User: How can a small protein grip a site that combines greasy side chains with an exposed strand edge, whose backbone needs hydrogen-bond partners once water is displaced? The target is Jumonji domain containing 8, and the binder is a 74-residue minibinder.

Target: MPRGGSGPVPVSRDGSVSVPVLRPCGTPLDVAPRFAFSRPVILGGVTDNSAFRALCTREKLLAAFGPFPVRLSTANTYSYRKVDVPFQEYVEHLLKPQDPARLGSDTLYFFGDNNFTEWGPLFQHYVPPPFRIPGTSPAYSFGIAGSGSGVPFHWHGPGFSEVIFGRKRWFLYPPDRTPHFHPNESTLAWLQHTYPTLPPAQRPLECTLRPGEVLYFPDRWWHATLNLDTSVFISTFLG

Starting binder: SEEEDEEAEREIREVLRILREQLAKTKDEERRREIEEQIRQLEEALATRDYNFAILVFPDPNGNIQVFILPLDR

Backbone model:
């Protein structure tokens, strides 16, 4: 369906029609969804953010933002404790891989709280997925987080998430299947203590998002994330 | 699986219900043609049981939806 039934389809530089490569999320590869309305799917080939990636290296970000305060938040459902620190301090002291003995319970991370700060001009260089709602502009949520960190289960409106650096593992449930989790539990703790105990009917859909790939997360789907590496990522919300 | 197919049919019928309601309220001819084509594609999918695609759905502030129908690779 490259043209004719939906919104814009990406077109290559030479004018030919290109079709996104879709990789559905699933519990095993063979049972990944073949379709459907409101299911998570990874879209490959829908963006080219090589230029944005070049601006998001450790050296470039430190040079541009090092002395500026950034707002960090905790990774648990009930407590969004906010702490402001210089970006240099975050990168040098807080962005470290998570202590396995602590399971990331009090991890502070950079995500979503700096969109209308000195970071705003950086986001103008991001090329979002080519899907538009007429009369609206996309909104972004940018993040930089260490290995072992993540956002525990929550839900919101639909959108896209692109990984610029690193790898991010996603765990997803449809809106009518509330995940079994404790609100103060980090994703890492949940993965170690709860996930292995889940019977097959309570297992999430999963996928691992890699650089240059875009995940579509549907409206009201529960999701939790785990950064497998130090990751840079940006989400796009339409409308 | 059989459960996946039943879920897909239920989900597609819900999108169709919303698109049909939206079409009834839409006056712009280009937008109407787009919605009609989306409805045709989804009706064909139900008739043939060929569900090899994704539907990306975005509600807007007015209660309408914007959908993008993308084929899955084999």
């Amino acid at each position: 369906m490259p043209r004719g039934g939906s919104g814009p389809v990406p077109v290559s530089r030479d004018g030919s029609v290109s079709v996104p490569v879709l990789r559905p999320c699933g519990t095993p590869l063979d049972v990944a969804p073949r379709f459907a309305f409101s299911r998570p799917v990874i879209l490959g080939g829908v963006t080219d953010n090589s230029a944005f990636r070049a601006l998001c290296t450790r050296e470039k970000l430190l040079a541009a933002f090092g002395p500026f305060p950034v707002r960090l938040s905790t990774a648990n459902t009930y407590s969004y404790r906010k702490v402001d620190v210089p970006f240099q301090e975050y990168v040098e002291h807080l962005l470290k891989p998570q202590d396995p003995a602590r399971l990331g319970s009090d991890t502070l991370y950079f995500f979503g709280d700096n969109n209308f700060t000195e970071w705003g001009p950086l986001f103008q260089h991001y090329v979002p997925p080519p899907f538009r709602i007429p009369g609206t502009s996309p909104a972004y949520s940018f993040g930089i987080a260490g290995s072992g960190s993540g956002v525990p289960f929550h839900w919101h409106g639909p959108g896209f998430s692109e990984v610029i650096f690193g790898r991010k593992r996603w765990f997803l449930y449809p809106p009518d299947r509330t995940p079994h989790f404790h609100p103060n539990e980090s994703t890492l703790a949940w993965l170690q203590h709860t996930y292995p105990t889940l019977p097959p009917a309570q297992r999430p859909l999963e996928c691992t998002l890699r650089p240059g790939e875009v995940l579509y997360f549907p409206d009201r789907w529960w999701h939790a994330t785990l950064n497998l590496d130090t990751s840079v990522f940006i989400s796009t919300f339409l409308g | 699986s059989e459960e996946e197919d039943e879920e897909a049919e239920r989900e597609i019928r819900e999108v169709l219900r919303i698109l049909r309601e939206q079409l009834a309220k839409t006056k712009d001819e280009e937008r109407r043609r787009e919605i009609e084509e989306q409805i045709r594609q989804l009706e064909e999918a139900l008739a043939t049981r060929d569900y090899n695609f994704a539907i990306l759905v975005f509600p807007d502030p007015n209660g309408n939806i914007q959908v993008f129908i993308l084929p899955l690779d084999r």

Advisor: It has to match both the backbone and the shape of the nonpolar surface. At the start, binder I55 pairs backbones with target S38, while binder L56 and F58 lie against target F160 and Y216. The structures here are computed, so every effect on binding is a prediction rather than a measurement.

User: What does L72W do? That binder loop leucine touches target L22, R34 and F35.

Advisor: Predicted affinity increases, and this mutant becomes the current lead. W72 rests against target L22, P24 and A36, and binder A54 and P61 gain contacts with target A36 and T136, respectively. The broad indole ring probably covers this patch better than leucine can.

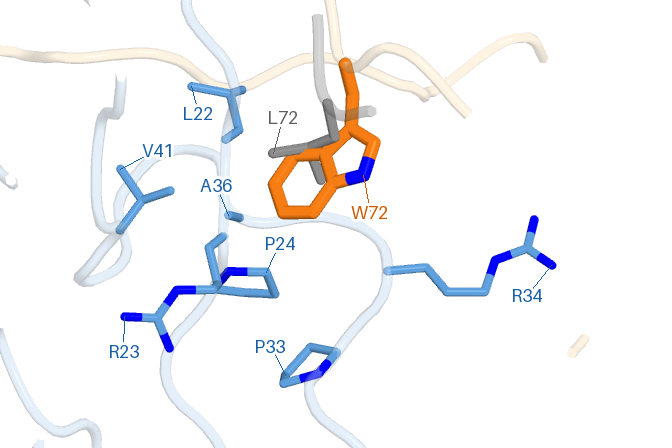
L72W near target L22, P24 and A36, with the old side chain gray, the new one orange and target residues blue. The close-ups each come from a single predicted structure, whose polar contacts are dashed; the description keeps to bonds found in a majority of the models.

User: What about I12V with E34L? In the binder's helices, I12 grazes target F37 and E34 has no lasting target contact.

Advisor: The pair is expected to enhance affinity, so both changes join the current lead. V12 meets target F35, while L34 still has no steady partner. Binder V15 reaches target F37, and binder R31 and F53 hydrogen-bond to the target backbone at P134 and R34, although binder E7 loses its salt bridge to target R39. The helices may settle better, but neither change can be credited alone.

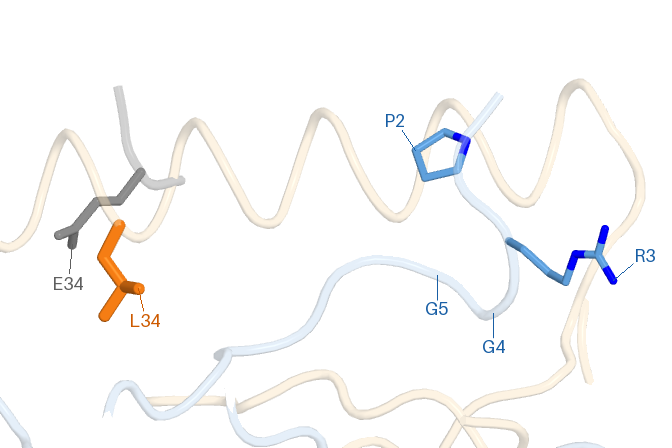
E34L, with target P2, R3, G4 and G5.

User: And P71V with R74L? Binder P71 brushes target L22, and R74 makes no consistent contact.

Advisor: Predicted affinity falls steeply, and the current lead stays. No reliable bound arrangement emerges. Proline may help position neighboring W72, but its role cannot be separated from that of R74.

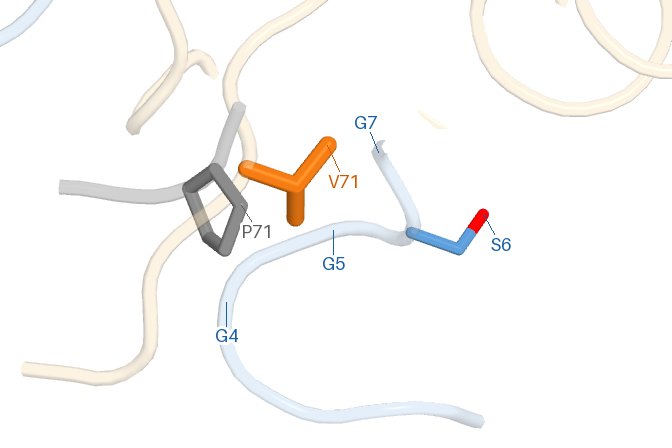
P71V beside target G4, G5, S6 and G7.

User: Binder E44, on the second helix, has no regular target partner. How does E44F fare?

Advisor: It is predicted to be very harmful and is dropped. F44 finds no partner either, and binder R31 loses its hydrogen bond to target P134. The contacts do little to explain so large an effect.

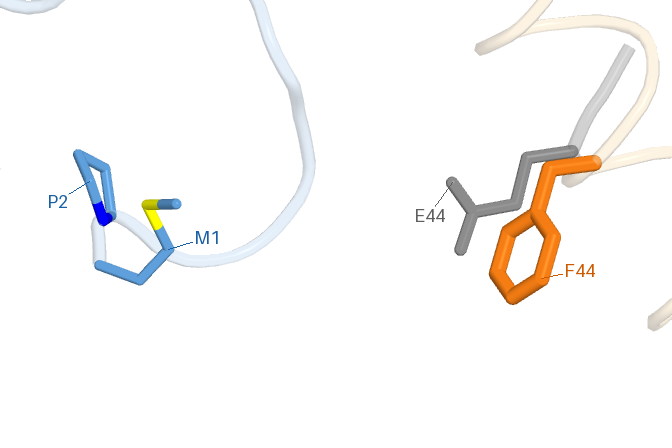
E44F, with target M1 and P2.

User: What happens with F53L? On the binder's first strand, F53 touches target F35 and pairs backbones with R34 and A36.

Advisor: Predicted affinity rises, and F53L enters the current lead. L53 keeps those interactions. Binder W72 adds a hydrogen bond to the backbone of target L22 and contact with F35, and binder R74 meets target R34, while binder Y51 leaves F35. A smaller side chain may let the nearby loop sit closer.

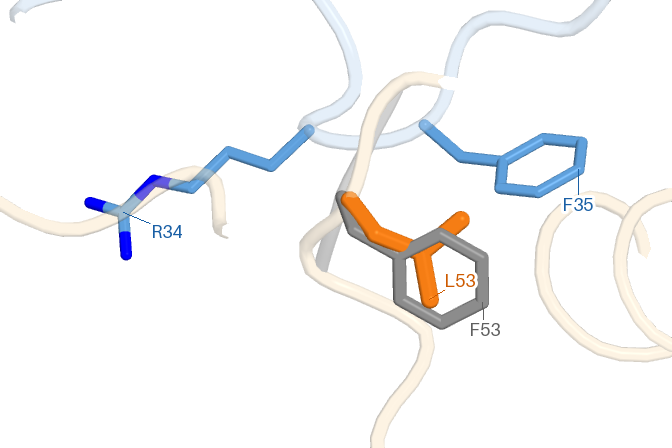
F53L next to target R34 and F35.

User: Along that strand, L56 lies against target F160 and Y216. What about L56H?

Advisor: This change is expected to reduce affinity greatly and is left out. The binder cannot be placed with confidence. Histidine's polar ring plausibly suits this aromatic surface less well than leucine's hydrocarbon.

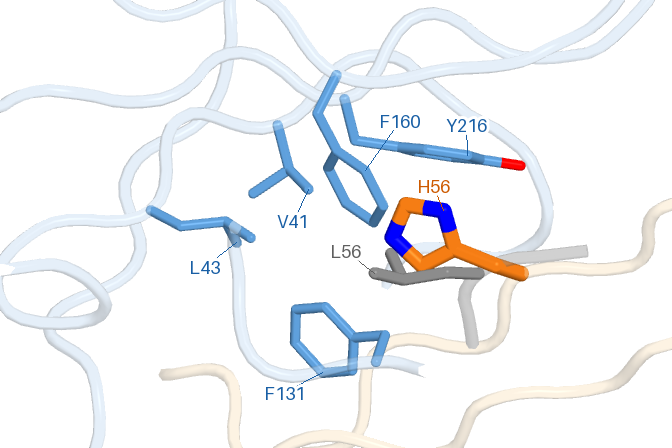
L56H among target V41, L43, F131, F160 and Y216.

User: And A54I, where the binder's alanine only skims target L22 and A36?

Advisor: Predicted affinity decreases sharply, so alanine stays. The binder shifts, putting I54 against target I133 and P158 and taking binder A8, E11 and V12 off target F35. The branched side chain probably lacks room in the original arrangement.

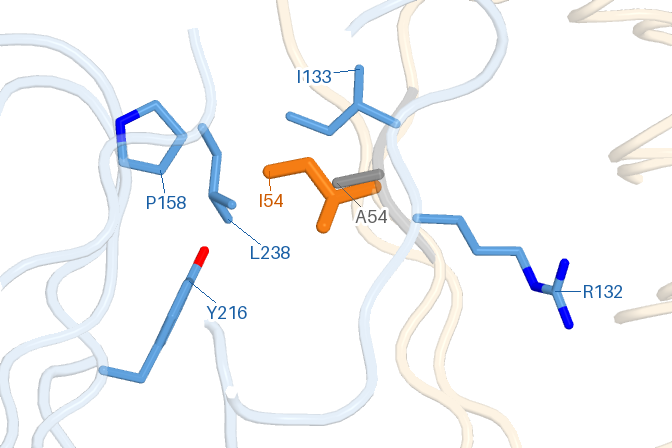
A54I, with target R132, I133, P158, Y216 and L238.

User: Suppose P59F comes with W72F. Binder P59 touches target D219, while W72 spans target L22 to P24, R34 to A36, and V41.

Advisor: Together they are predicted to be strongly deleterious, and neither is kept. The modelled complex is too uncertain to read. Phenylalanine lacks tryptophan's reach and ring NH, and replacing proline frees the backbone, so either change could be responsible.

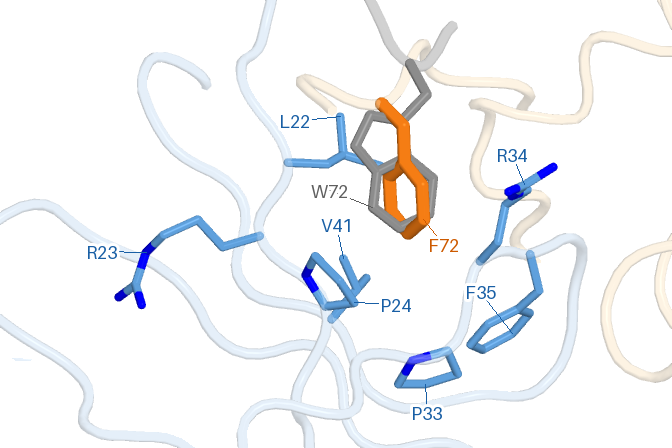
W72F near target L22, P24, R34 and F35.

User: How about I55V with F58L? Binder I55 touches target F35 and F37 and pairs with A36 and S38; F58 contacts target P158, F160, Y216 and L238.

Advisor: Predicted affinity falls far below that of the current lead, which stands. V55 preserves its partners. L58 loses target F160 and picks up F131 and I133, while binder E30 and L34 lose the contact with target P134 that they make in the current lead. Trimming both side chains may loosen the fit, though their shares are unknown.

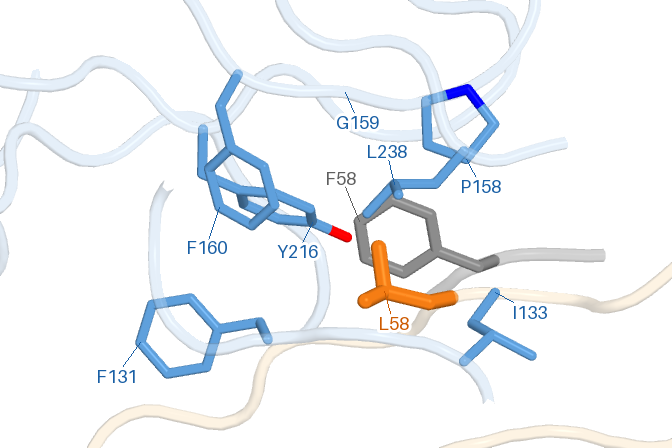
F58L among target F131, I133, P158, F160 and Y216.

User: What if F58E, at that same patch, accompanies V15L, where the binder's valine touches target F37?

Advisor: The combination is expected to reduce affinity severely and is set aside. It yields no dependable placement. Burying a carboxylate among nonpolar residues is a likely cost, but V15L may contribute too.

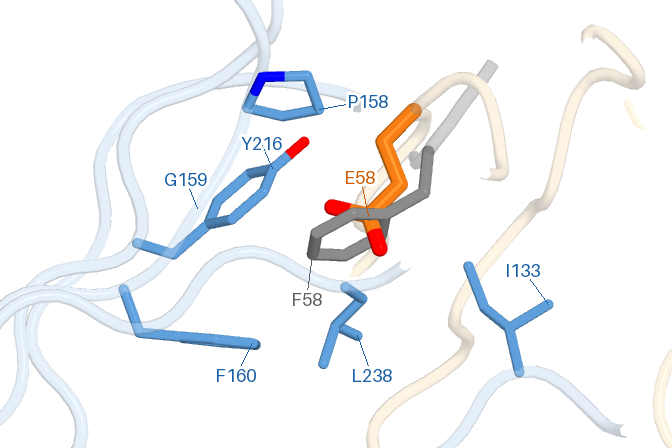
F58E, with target P158, F160, Y216 and L238.

User: What does W72L do alone? The tryptophan hydrogen-bonds to target L22 and covers the surface around P24 and V41.

Advisor: Predicted affinity decreases markedly, so W72 remains. Leucine touches only target L22, R34 and F35, the hydrogen bond disappears, and the binder shifts, rearranging its first helix over target F35 and F37. This supports the inference that the indole anchors the loop.

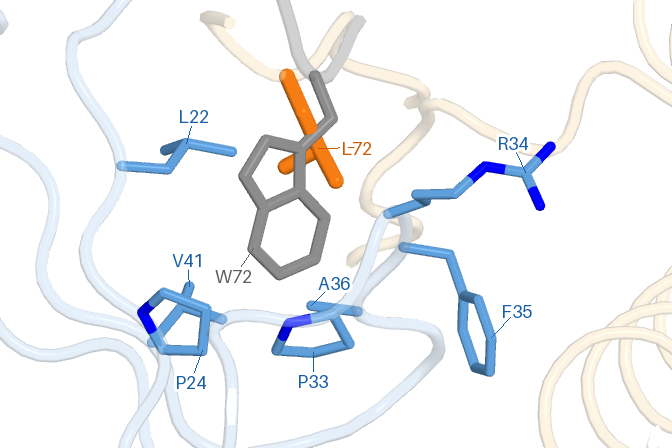
W72L beside target L22, P24, R34, F35 and V41.

User: And W72V at that position together with V57E? Binder V57 touches target F37 and S38, and its backbone hydrogen-bonds to Y216.

Advisor: This mutant is predicted to be highly deleterious and goes no further. The binder moves, and V72 reaches only target L22. E57 gains a hydrogen bond to target S38, and binder E7 regains its salt bridge. These polar gains apparently cannot offset the lost packing, although V57E may carry its own cost.

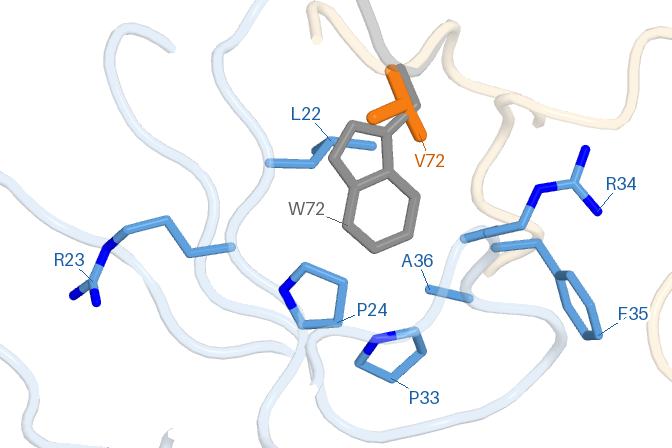
W72V near target L22, P24, R34 and F35.

User: On the binder's second strand, Q66 touches target I133, and F68 touches F131, R132 and L238. What follows from Q66R with F68Y?

Advisor: Predicted affinity falls substantially, leaving the current lead in place. In a shifted complex, R66 only grazes target I133 and P134. Y68 hydrogen-bonds to the backbone of target R132 and touches G5, S6 and F131, but leaves L238. Added polarity at either position may unsettle the packing.

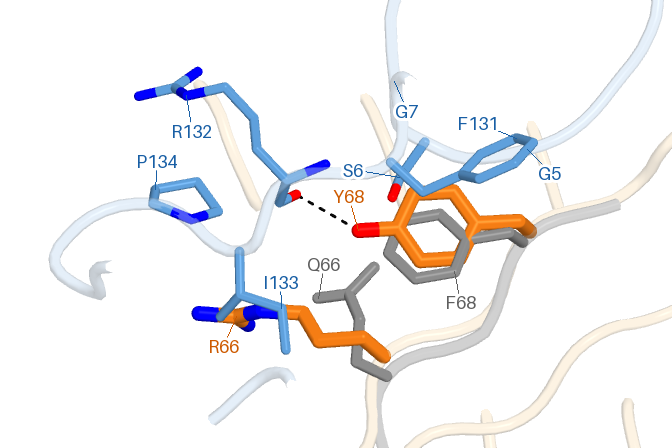
Q66R and F68Y, with target F131, R132, I133 and P134.

User: Back at binder L56, against target F160 and Y216, what does L56R do?

Advisor: Arginine is predicted to be very harmful, and leucine is retained. There is no trustworthy complex to inspect. As with histidine, a polar side chain seems poorly suited to this greasy patch, here with the added cost of burying a charge.

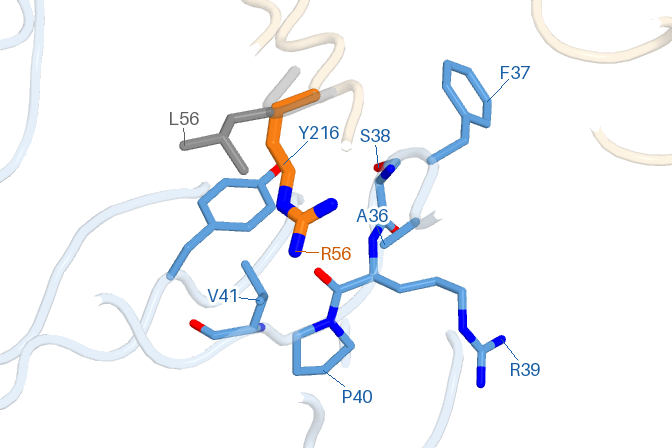
L56R beside target F37, S38, R39, V41 and Y216.

User: What about Q41F? This glutamine on the binder's second helix has no persistent target contact.

Advisor: Predicted affinity decreases, though less drastically, and the change is not adopted. F41 reaches target G4 and S6, while binder E30 and L34 come off target P134. Contact with a probably flexible chain end may be a poor exchange for packing against proline.

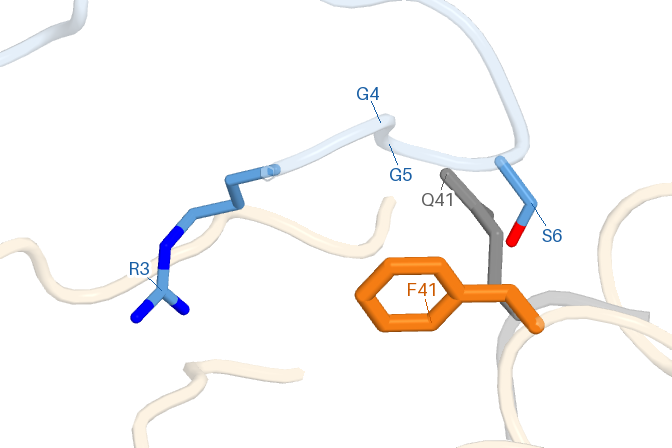
Q41F near target R3, G4, G5 and S6.

User: Binder I69, on the second strand, makes only glancing contact with target G5. How does I69L compare?

Advisor: It is expected to reduce affinity considerably, so I69 stays. L69 has no stable target contact. Binder D5 gains a salt bridge to target R34, but binder L53 loses its backbone pairing with that residue. Isoleucine branches close to the backbone and favors strands, so it may support the binder's own sheet.

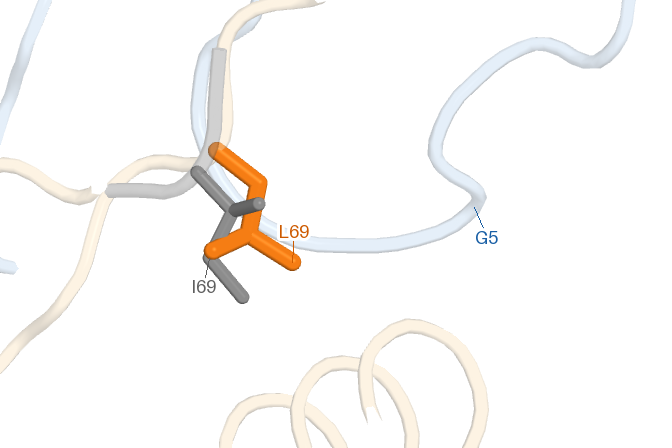
I69L, with target G5.

User: Binder F58 sits against target P158, F160, Y216 and L238. What does F58Y do?

Advisor: Tyrosine there is predicted to be strongly deleterious, so phenylalanine stays. The prediction offers no convincing complex. This nonpolar patch may fit phenylalanine closely, leaving neither room nor a partner for the added hydroxyl.

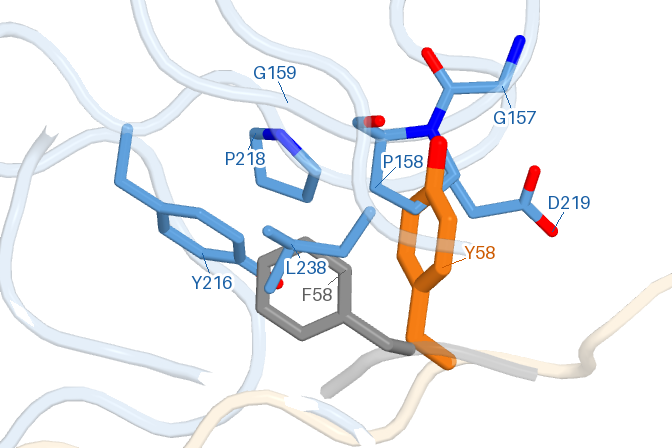
F58Y among target P158, Y216, D219 and L238.

User: And I69H, replacing the binder isoleucine that brushes target G5?

Advisor: Predicted affinity falls sharply, and the current lead keeps its isoleucine. The binder's position is unresolved. Like leucine, histidine lacks isoleucine's branch close to the backbone, which fits a structural role, though target contacts alone do not explain the result.

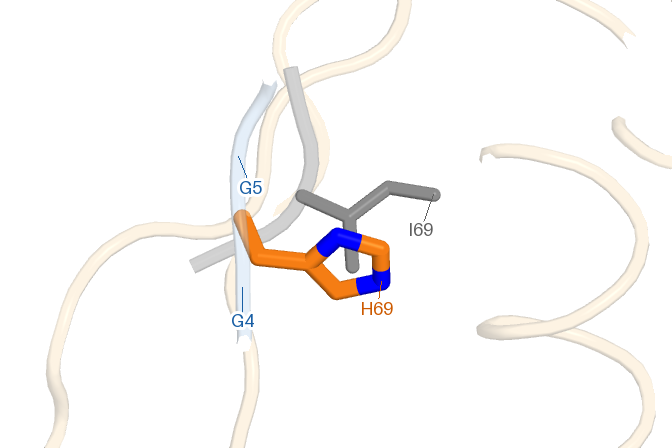
I69H beside target G4 and G5.

User: Which design comes out best overall?

Advisor: The best design carries I12V, E34L, F53L and L72W. Its predicted affinity is far above that of the start, and its interface is modelled with confidence.

Final binder: SEEEDEEAEREVREVLRILREQLAKTKDEERRRLIEEQIRQLEEALATRDYNLAILVFPDPNGNIQVFILPWDR

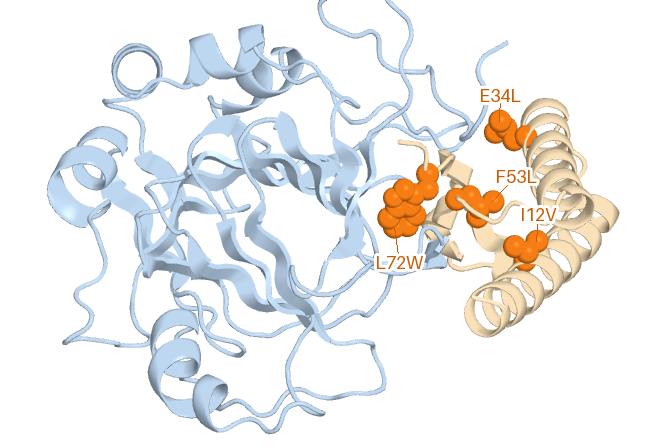
The whole final complex, with the target pale blue, the binder pale orange and side chains that differ from the start as orange spheres.

User: What does this target want from a binder?

Advisor: The predictions favor a paired strand surrounded by closely fitted nonpolar side chains. Binder L53 and I55 pair with the backbone of target R34, A36 and S38, while the first helix covers target F35 and F37. Binder position 56 favors leucine and position 58 phenylalanine, both against target F160 and Y216. Position 72 favors tryptophan, which offers broad packing and a hydrogen bond to target L22. A small A54 and a branched I69 appear to support that fit. The predictions argue against polar or charged groups at binder positions 56 and 58, extra bulk at 54, a smaller residue at 72, and phenylalanine at 41 or 44.